Editing a nanobody against an Actinomyces YbjN domain-containing protein

The target was a YbjN domain-containing protein from Actinomyces.

Target sequence: MSTQPAVTLERVESWLTGEDLVFEHDDEGDIMVGFENCYFAFYMQAEGELLLARAYWRGRFPAEQMPELHDLADAHHQKAYGPRLSVLASQGDEGQETAILGTQMVEYVAQGRSDEQLAAFMDLVMRMNMRLFADIEERYPALVTWGDD

Starting nanobody, numbered sequentially along the chain: QVQLQESGGGLVQAGGSLRLSCATSTHLLFLYNMAWFRQAPGKEREFVAVLSNSGRRTDYANSVKNRFTISRDNAKNTVYLQMNSLKPEDTAVYYCAAQTGRSGFRLDEAYLNWGQGTQVTVSS

Predicted structure:
């Protein structure tokens, strides 16, 4: 029986490099990819059987909006195939309580993937998350005020 | 490597309009901040316009505000610059540029991929 090559973070890096995307590693060797409006983290779980992609929208909500955000996440899950959308507690730059939106997509890769199959997963991760974040920015344009500039 | 090819330049009288196009080789255009720059003879290349990767934020050089509009069509992998009310001082080679979305809306020239440019000439 033929098998596909094992999926590794090095192969994820190769895909990123081929797309001219800049990435960094965190202290645990996981891949971090920044964009103006979000960032992604890629890592392996379950002894290399799962490839996880998480993304975090850069905008911050006042903590009192968490019930609305949970309703938003629930509505998203009722009508979309993905990604999984979570409302996460966080702190703003001045220590105030805030909420942020995070996502997750998971691929079972225990039997490996061809380069074309891995690229298809990476493509889907980028398309689904960026479409979701664009929809969020359309809904909450007042929060699209990144950084100090 | 993401490849960029500008088109749509030409000769136009003052007060006229042109639309520049920038065809890109990526099917993931929404990952990049896209920008236009221009360079007149004897001058340094200058910023014209930028569109954020999400498509929600734009910025323009003061000299072109309210006359130029940057836009894109993700399905066609193409970026546009609509130039209205053209003036002789808009005469330049216009370049399309792509950057991965770094933190902040500021372009970093070290990470830009550049097109070859298209000439725009505005006559009096």
């Amino acid at each position: 029986m033929s098998t596909q090559p094992a999926v590794t973070l090095e192969r994820v890096e190769s895909w990123l490099t081929g797309e001219d995307l800049v990435f960094e590693h965190d202290d645990e060797g996981d891949i971090m990819v920044g964009f103006e409006n979000c960032y992604f983290a890629f890592y392996m779980q379950a002894e290399g059987e799962l490839l996880l992609a998480r993304a975090y929208w850069r905008g911050r909500f006042p903590a009192e909006q968490m019930p609305e955000l949970h309703d938003l996440a629930d509505a998203h899950h009722q009508k979309a195939y993905g990604p999984r959308l979570s409302v996460l507690a966080s702190q703003g730059d001045e220590g105030q309580e805030t909420a942020i939106l995070g996502t997750q997509m998971v691929e079972y890769v225990a039997q490996g993937r061809s380069d074309e199959q891995l690229a298809a997963f990476m493509d889907l991760v980028m398309r689904m998350n960026m479409r979701l974040f664009a929809d969020i920015e359309e809904r909450y344009p007042a929060l699209v005020t990144w950084g100090d500039d | 490597q993401v490849q960029l090819q500008e088109s749509g330049g030409g000769l136009v009288q003052a007060g006229g309009s042109l639309r520049l196009s920038c065809a890109t080789s990526t099917h993931l255009l929404f990952l990049y901040n896209m920008a236009w720059f221009r360079q007149a003879p004897g001058k340094e290349r200058e910023f014209v316009a930028v569109l954020s990767n999400s498509g929600r934020r734009t910025d323009y050089a003061n000299s072109v505000k309210n006359r130029f509009t940057i836009s894109r069509d993700n399905a066609k992998n193409t970026v546009y610059l609509q130039m209205n009310s053209l003036k002789p001082e808009d005469t330049a080679v216009y370049y399309c540029a792509a950057q991965t979305g770094r933190s902040g809306f500021r372009l970093d020239e070290a990470y830009l991929n550049w097109g070859q440019g298209t000439q725009v000439t505005v006559s009096s």

All structures and binding outcomes here were computed predictions, and none was measured in an assay.

Round 1 tried G104E in the binder's CDR3. According to the structural model, it left binding about the same as that of the reference, the best design so far and at this point the starting one. The glycine had only grazed target E36 and R58, and the glutamate found no lasting partner, so its charge apparently had little to act on. The edit was not kept.

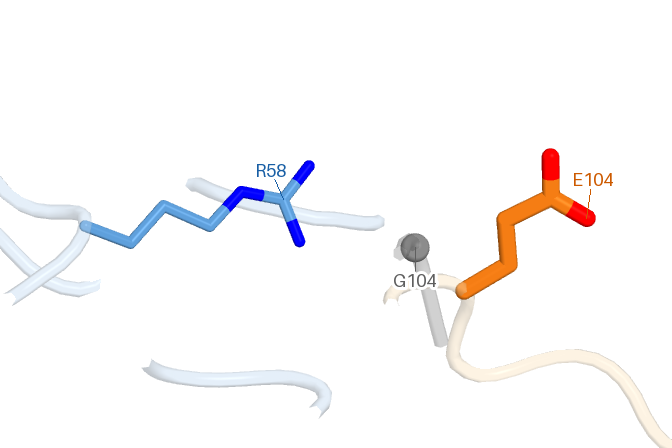
G104E near target R58, with the old side chain in gray, the new one in orange and target residues in blue. Throughout, dashed lines are the polar contacts of just the one model drawn; some don't hold up in repeat predictions, and the text doesn't count them.

Round 2 put G104N at the same position. Against the target, this variant was predicted to perform on par with the reference. The asparagine merely brushed target E36 and D149, which suggested a tolerant spot at the edge of the interface. Glycine stayed.

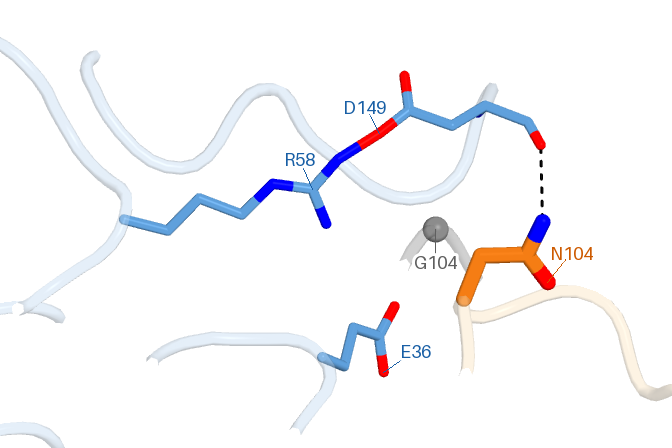
G104N with target E36, R58 and D149.

Round 3 was L28D, in CDR1. When it was modeled, the complex was destabilized. The leucine had rested against target W15 and R127, both in helices, whereas the variant could not be placed reliably on the target. A short, charged side chain was probably a poor substitute for a hydrophobic one against a tryptophan, and the edit was dropped.

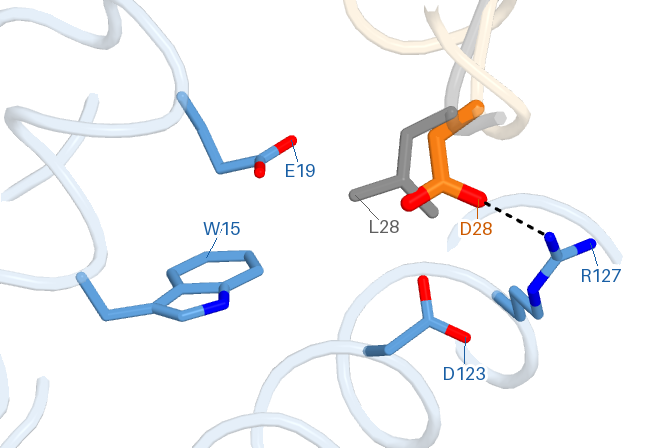
L28D with target W15, E19, D123 and R127.

Round 4 was S54K, in CDR2. Modeling suggested that the binder lost a great deal of affinity. The serine had hydrogen bonded to target E137, and with lysine no convincing binding mode emerged. Lysine might seem a natural partner for glutamate, but it may simply have been too long for this space. Serine stayed.

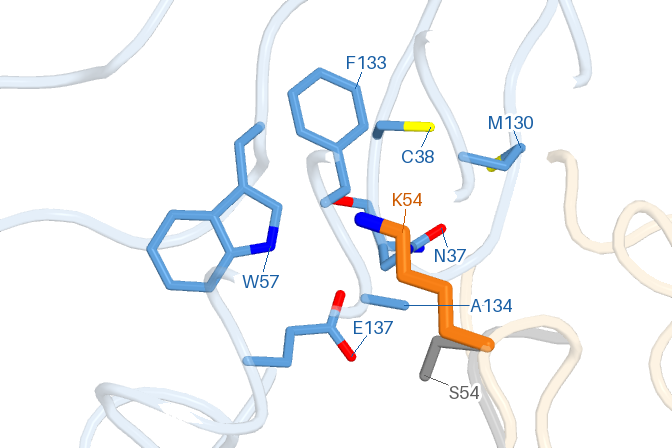
S54K laid onto the earlier design's pose, with target N37, M130, A134 and E137.

With S52A in round 5, also in CDR2, the binder was predicted to hold the target more tightly. The serine had hardly reached target E36, while the alanine settled against it, and binder S54 gained contact with target N37. Removing a hydroxyl that had no steady partner on the target may have let the loop sit closer. This became the reference.

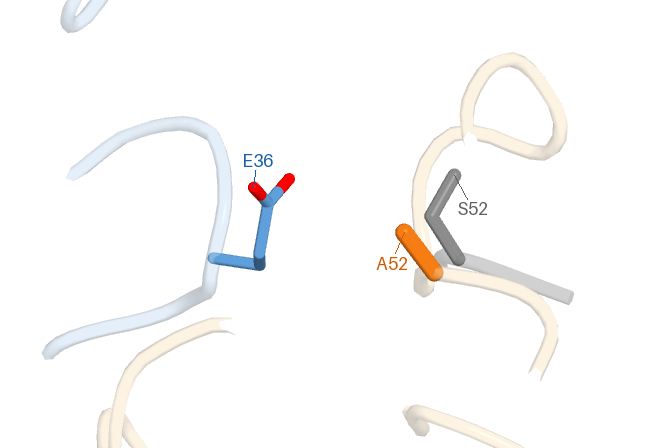
S52A beside target E36.

Round 6 tried N33R in CDR1. According to the model, it decreased binding. The asparagine had only skimmed target E36, and the arginine did little more, brushing E36 and G147 without forming a salt bridge. Meanwhile target E36 lost its contact with binder A52 and its salt bridge with binder R57. The arginine seemed to disturb these without replacing them, and it was not kept.

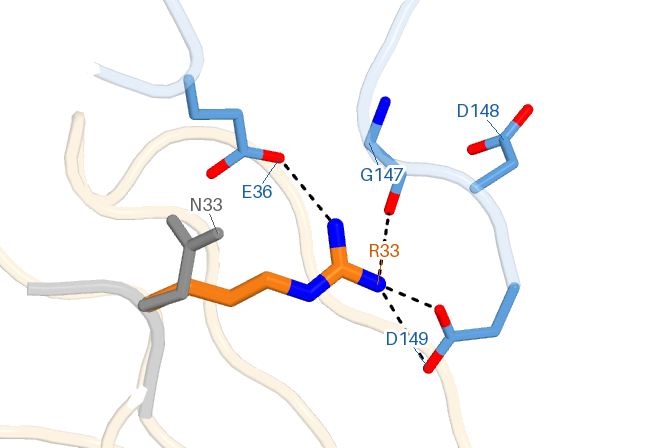
N33R with target E36, G147, D148 and D149.

Round 7 combined Y32R in CDR1 with G104A and F105Y in CDR3. The variant was predicted to perform far worse than the reference and had no dependable placement. Binder Y32 had hydrogen bonded to the backbone of target E19 and leaned on L21, while binder F105 had lain against target E36. Position 104 had already tolerated substitution, making the other edits likelier culprits, but this round could not separate them. All were discarded.

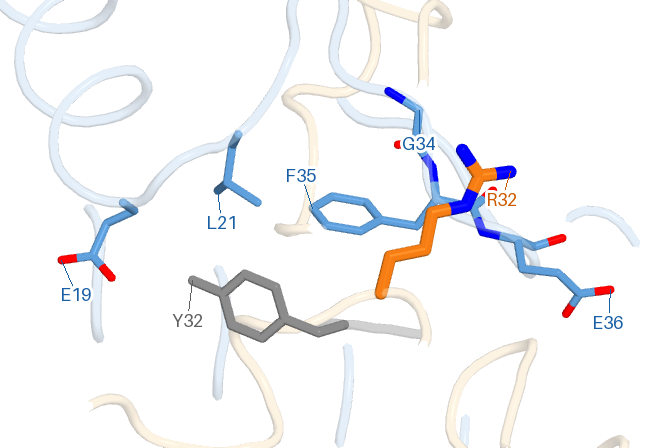
Y32R laid onto the earlier design's pose, with target E19, L21, F35 and E36.

Round 8 combined R56T in CDR2 with Q99T and L107G in CDR3. When these were modeled, the complex was stabilized. Binder R56 had only rested against target E137, whereas the threonine also hydrogen bonded to it. Positions 99 and 107 had no persistent target contact before or after, so any effect there was presumably indirect. Binder N33 now met target E36, and binder S54 met target A134. No single edit could be credited, and all three entered the reference.

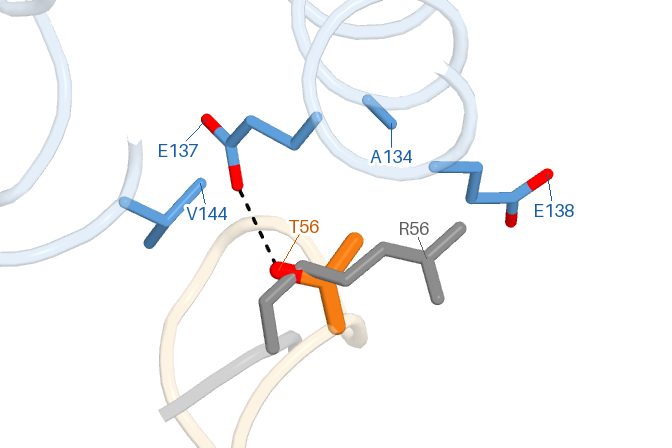
R56T with target A134, E137, E138 and V144.

Round 9 tried S54D. Modeling suggested a large loss of affinity. The serine had nestled against target A134 and donated a hydrogen bond to E137. Aspartate instead set a negative charge beside that glutamate, and binder T56 lost its own bond to it. Since lysine had also fared badly, the position seemed to want a small, neutral donor, and serine stayed.

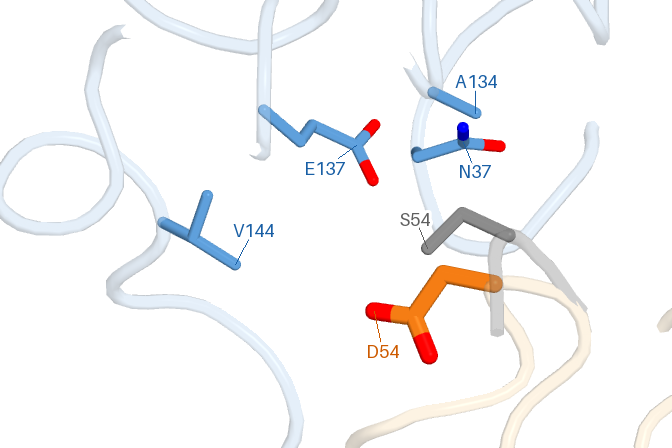
S54D with target N37, A134, E137 and V144.

With F105Y alone in round 10, the binder was expected to bind about as tightly as the reference. The ring moved from target E36 to G147, and binder R102 lost a hydrogen bond to the backbone of target C38. The edit was not kept, but its mildness pointed toward Y32R as the trouble in round 7, although that edit had not been isolated.

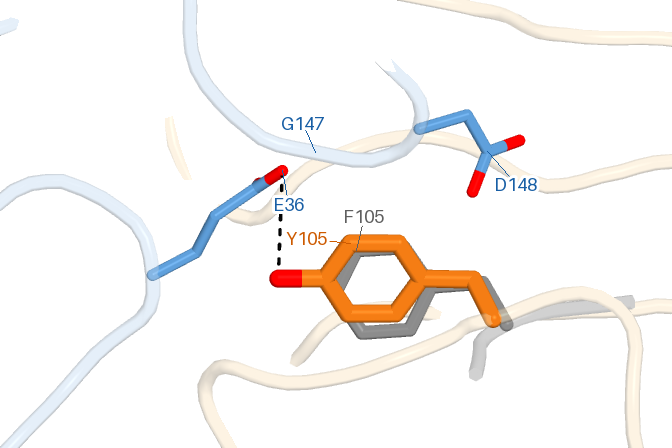
F105Y with target E36, G147 and D148.

Round 11 made A52S, N53M and T56S together in CDR2. According to the model, they sharply decreased binding. Position 52 only grazed target E36 either way. The methionine lay against target F35, E36 and M130 but gave up the asparagine's hydrogen bond to N37. Binder S56 made no lasting contact, and neither it nor S54 bonded to target E137. Nonpolar contact apparently could not replace this polar network, and the set was dropped.

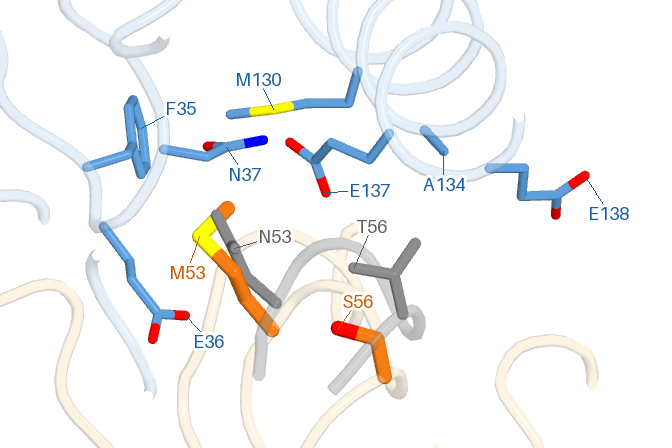
N53M and T56S with target F35, E36, N37, M130 and E137.

Round 12 tried R57N in CDR2, and the variant was predicted to perform worse than the reference. The arginine had formed a salt bridge with target E36 and lain along V144. The asparagine offered only a hydrogen bond to the backbone of target W146, and binder T56 lost its bond to target E137. A long, positive side chain probably suited these acidic loops better, so arginine stayed.

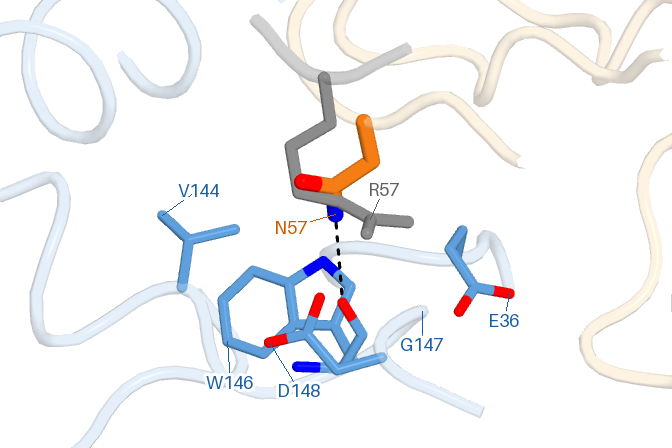
R57N with target E36, V144, W146 and G147.

Round 13 combined T26R in CDR1 with N53W and S54N in CDR2. When they were modeled, the complex was strongly destabilized. The arginine formed salt bridges with target E19 and D20, where threonine had scarcely touched E19. The tryptophan pressed against target E36 and N37, hydrogen bonding to E36 instead of N37, while binder N54 lost the serine's hold on target A134 and E137. The CDR2 losses plausibly outweighed the new salt bridges, and none of the edits was kept.

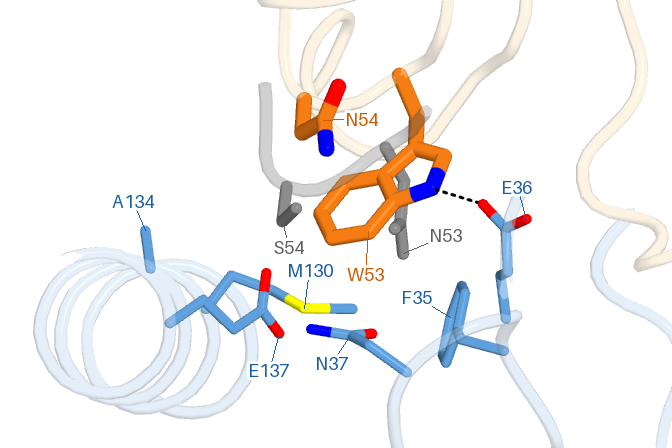
N53W and S54N with target E36, N37, A134 and E137.

Round 14 was F30V, in CDR1. Modeling suggested that the binder retained its affinity. The phenylalanine had covered target M126, R127 and M130 along a helix, and valine reached only M130. Binder L28 regained contact with target R127, which may have compensated. The ring seemed dispensable, but the reference stayed as it was.

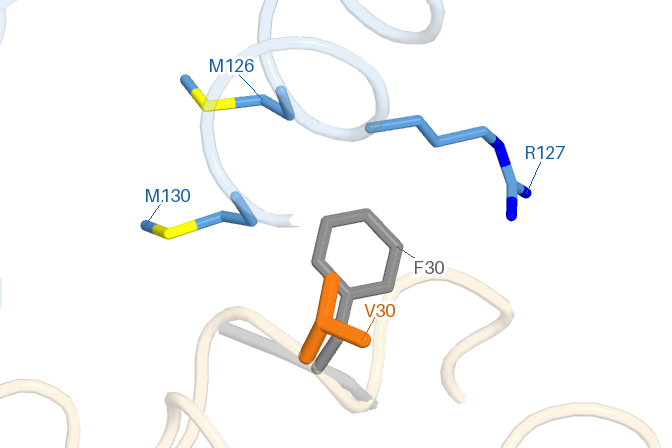
F30V with target M126, R127 and M130.

With N53S in round 15, the binder was predicted to hold the target far more loosely. The shorter serine lost the hydrogen bond to target N37 and found no other steady partner. Binder S54 also left target A134, and binder T56 lost its bond to target E137. This single edit suggested that the asparagine seated the whole loop, consistent with rounds 11 and 13. It was not adopted.

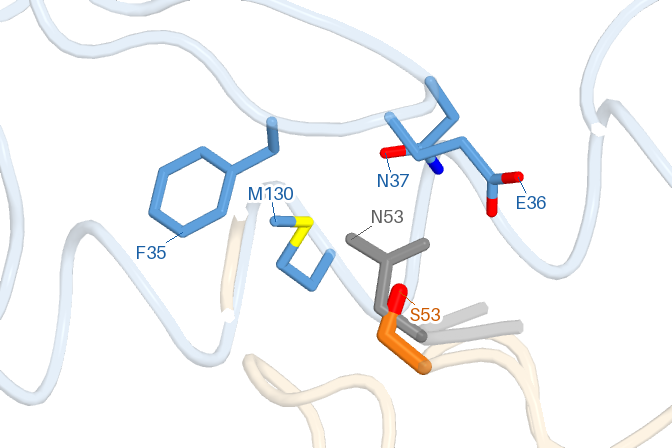
N53S with target F35, E36, N37 and M130.

Round 16 restored arginine with T56R. According to the model, binding was essentially unaffected. The threonine's hydrogen bond to target E137 gave way to one with the backbone of A134, plus salt bridges with D135 and E138. Exposed salt bridges often yield little, because water competes for both partners. The tie also cast doubt on R56T as the sole source of the gain in round 8. Threonine stayed.

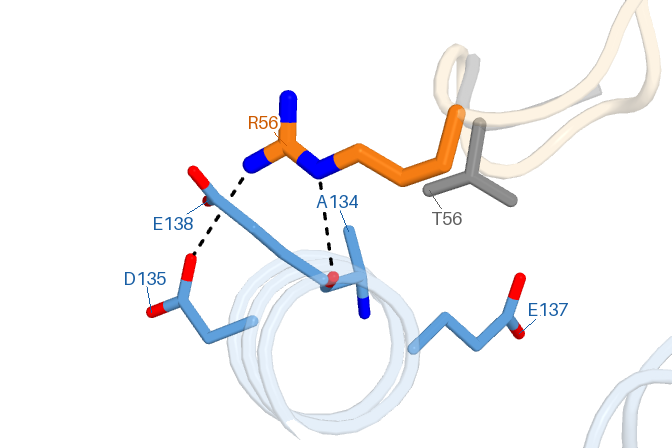
T56R with target A134, D135, E137 and E138.

Round 17 tried N33R again, now on the reference from round 8. This time the variant was predicted to perform better. The asparagine had only rested against target E36, whereas the arginine also formed a salt bridge with it, taking over from binder R57. The backbone of binder N53 gained a hydrogen bond to target E36, though binder Y32 lost its bond to target E19. The only differences from round 6 were R56T, Q99T and L107G, which may have made room for a better arginine position. N33R was kept.

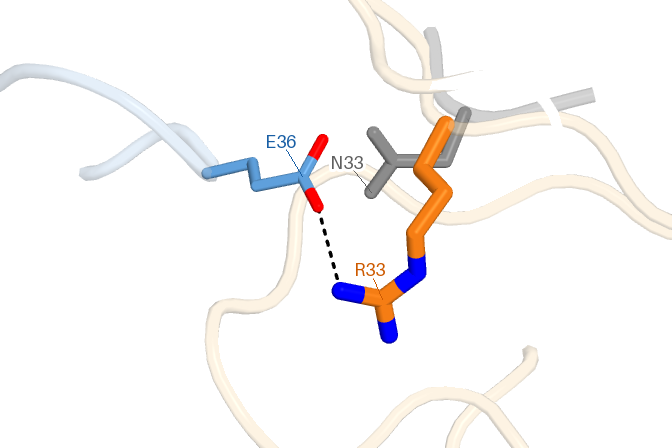
N33R beside target E36.

Round 18 was L31F, in CDR1. When it was modeled, the complex was greatly destabilized. The leucine had fitted among target L21, F35, M126 and M130. Phenylalanine reached target F40 but lost L21, and binder H27 lost its hydrogen bond to target D123. The ring was probably too bulky or the wrong shape for this hydrophobic pocket, and leucine stayed.

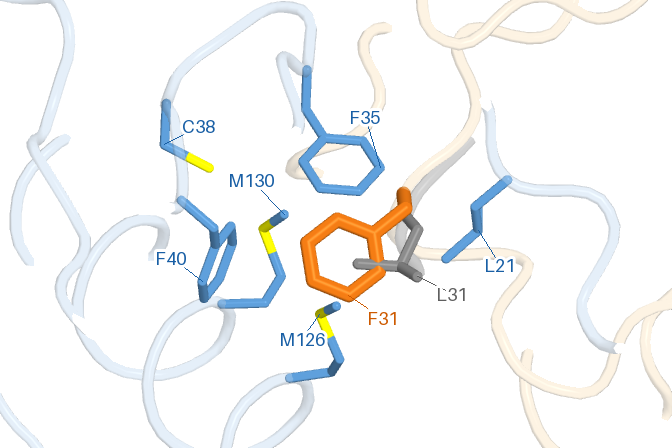
L31F with target L21, F35, F40, M126 and M130.

The best design overall came from round 17 and carried N33R, S52A, R56T, Q99T and L107G. It was predicted to bind far better than the starting nanobody, with a confidently modeled interface.

Final sequence: QVQLQESGGGLVQAGGSLRLSCATSTHLLFLYRMAWFRQAPGKEREFVAVLANSGTRTDYANSVKNRFTISRDNAKNTVYLQMNSLKPEDTAVYYCAATTGRSGFRGDEAYLNWGQGTQVTVSS

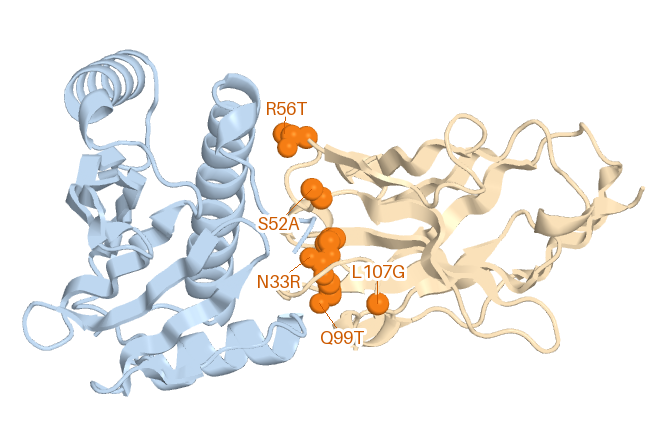
The whole final complex, with the target in pale blue, the binder in pale orange and side chains that differ from the start as orange spheres.

For this target, the predictions favored a hydrophobic CDR1 beside a closely fitted, polar CDR2. In CDR1, that meant leucine at binder position 28 against target W15, and leucine at 31 in the pocket of target L21, F35, M126 and M130. In CDR2, it meant alanine at 52, asparagine at 53 to bond with target N37, and serine at 54 to bond with target E137. Target E36 was best served by an arginine salt bridge, from binder position 57 or, in the right background, 33. Binder positions 30, 56, 104 and 105 tolerated the single substitutions tried.

The predictions argued against aspartate at binder position 28, phenylalanine at 31, either charge at 54, replacing N53, shortening R57 and, less certainly, arginine at 32. Added salt bridges or larger side chains did not rescue designs that had lost their hydrogen bonds to target N37 and E137.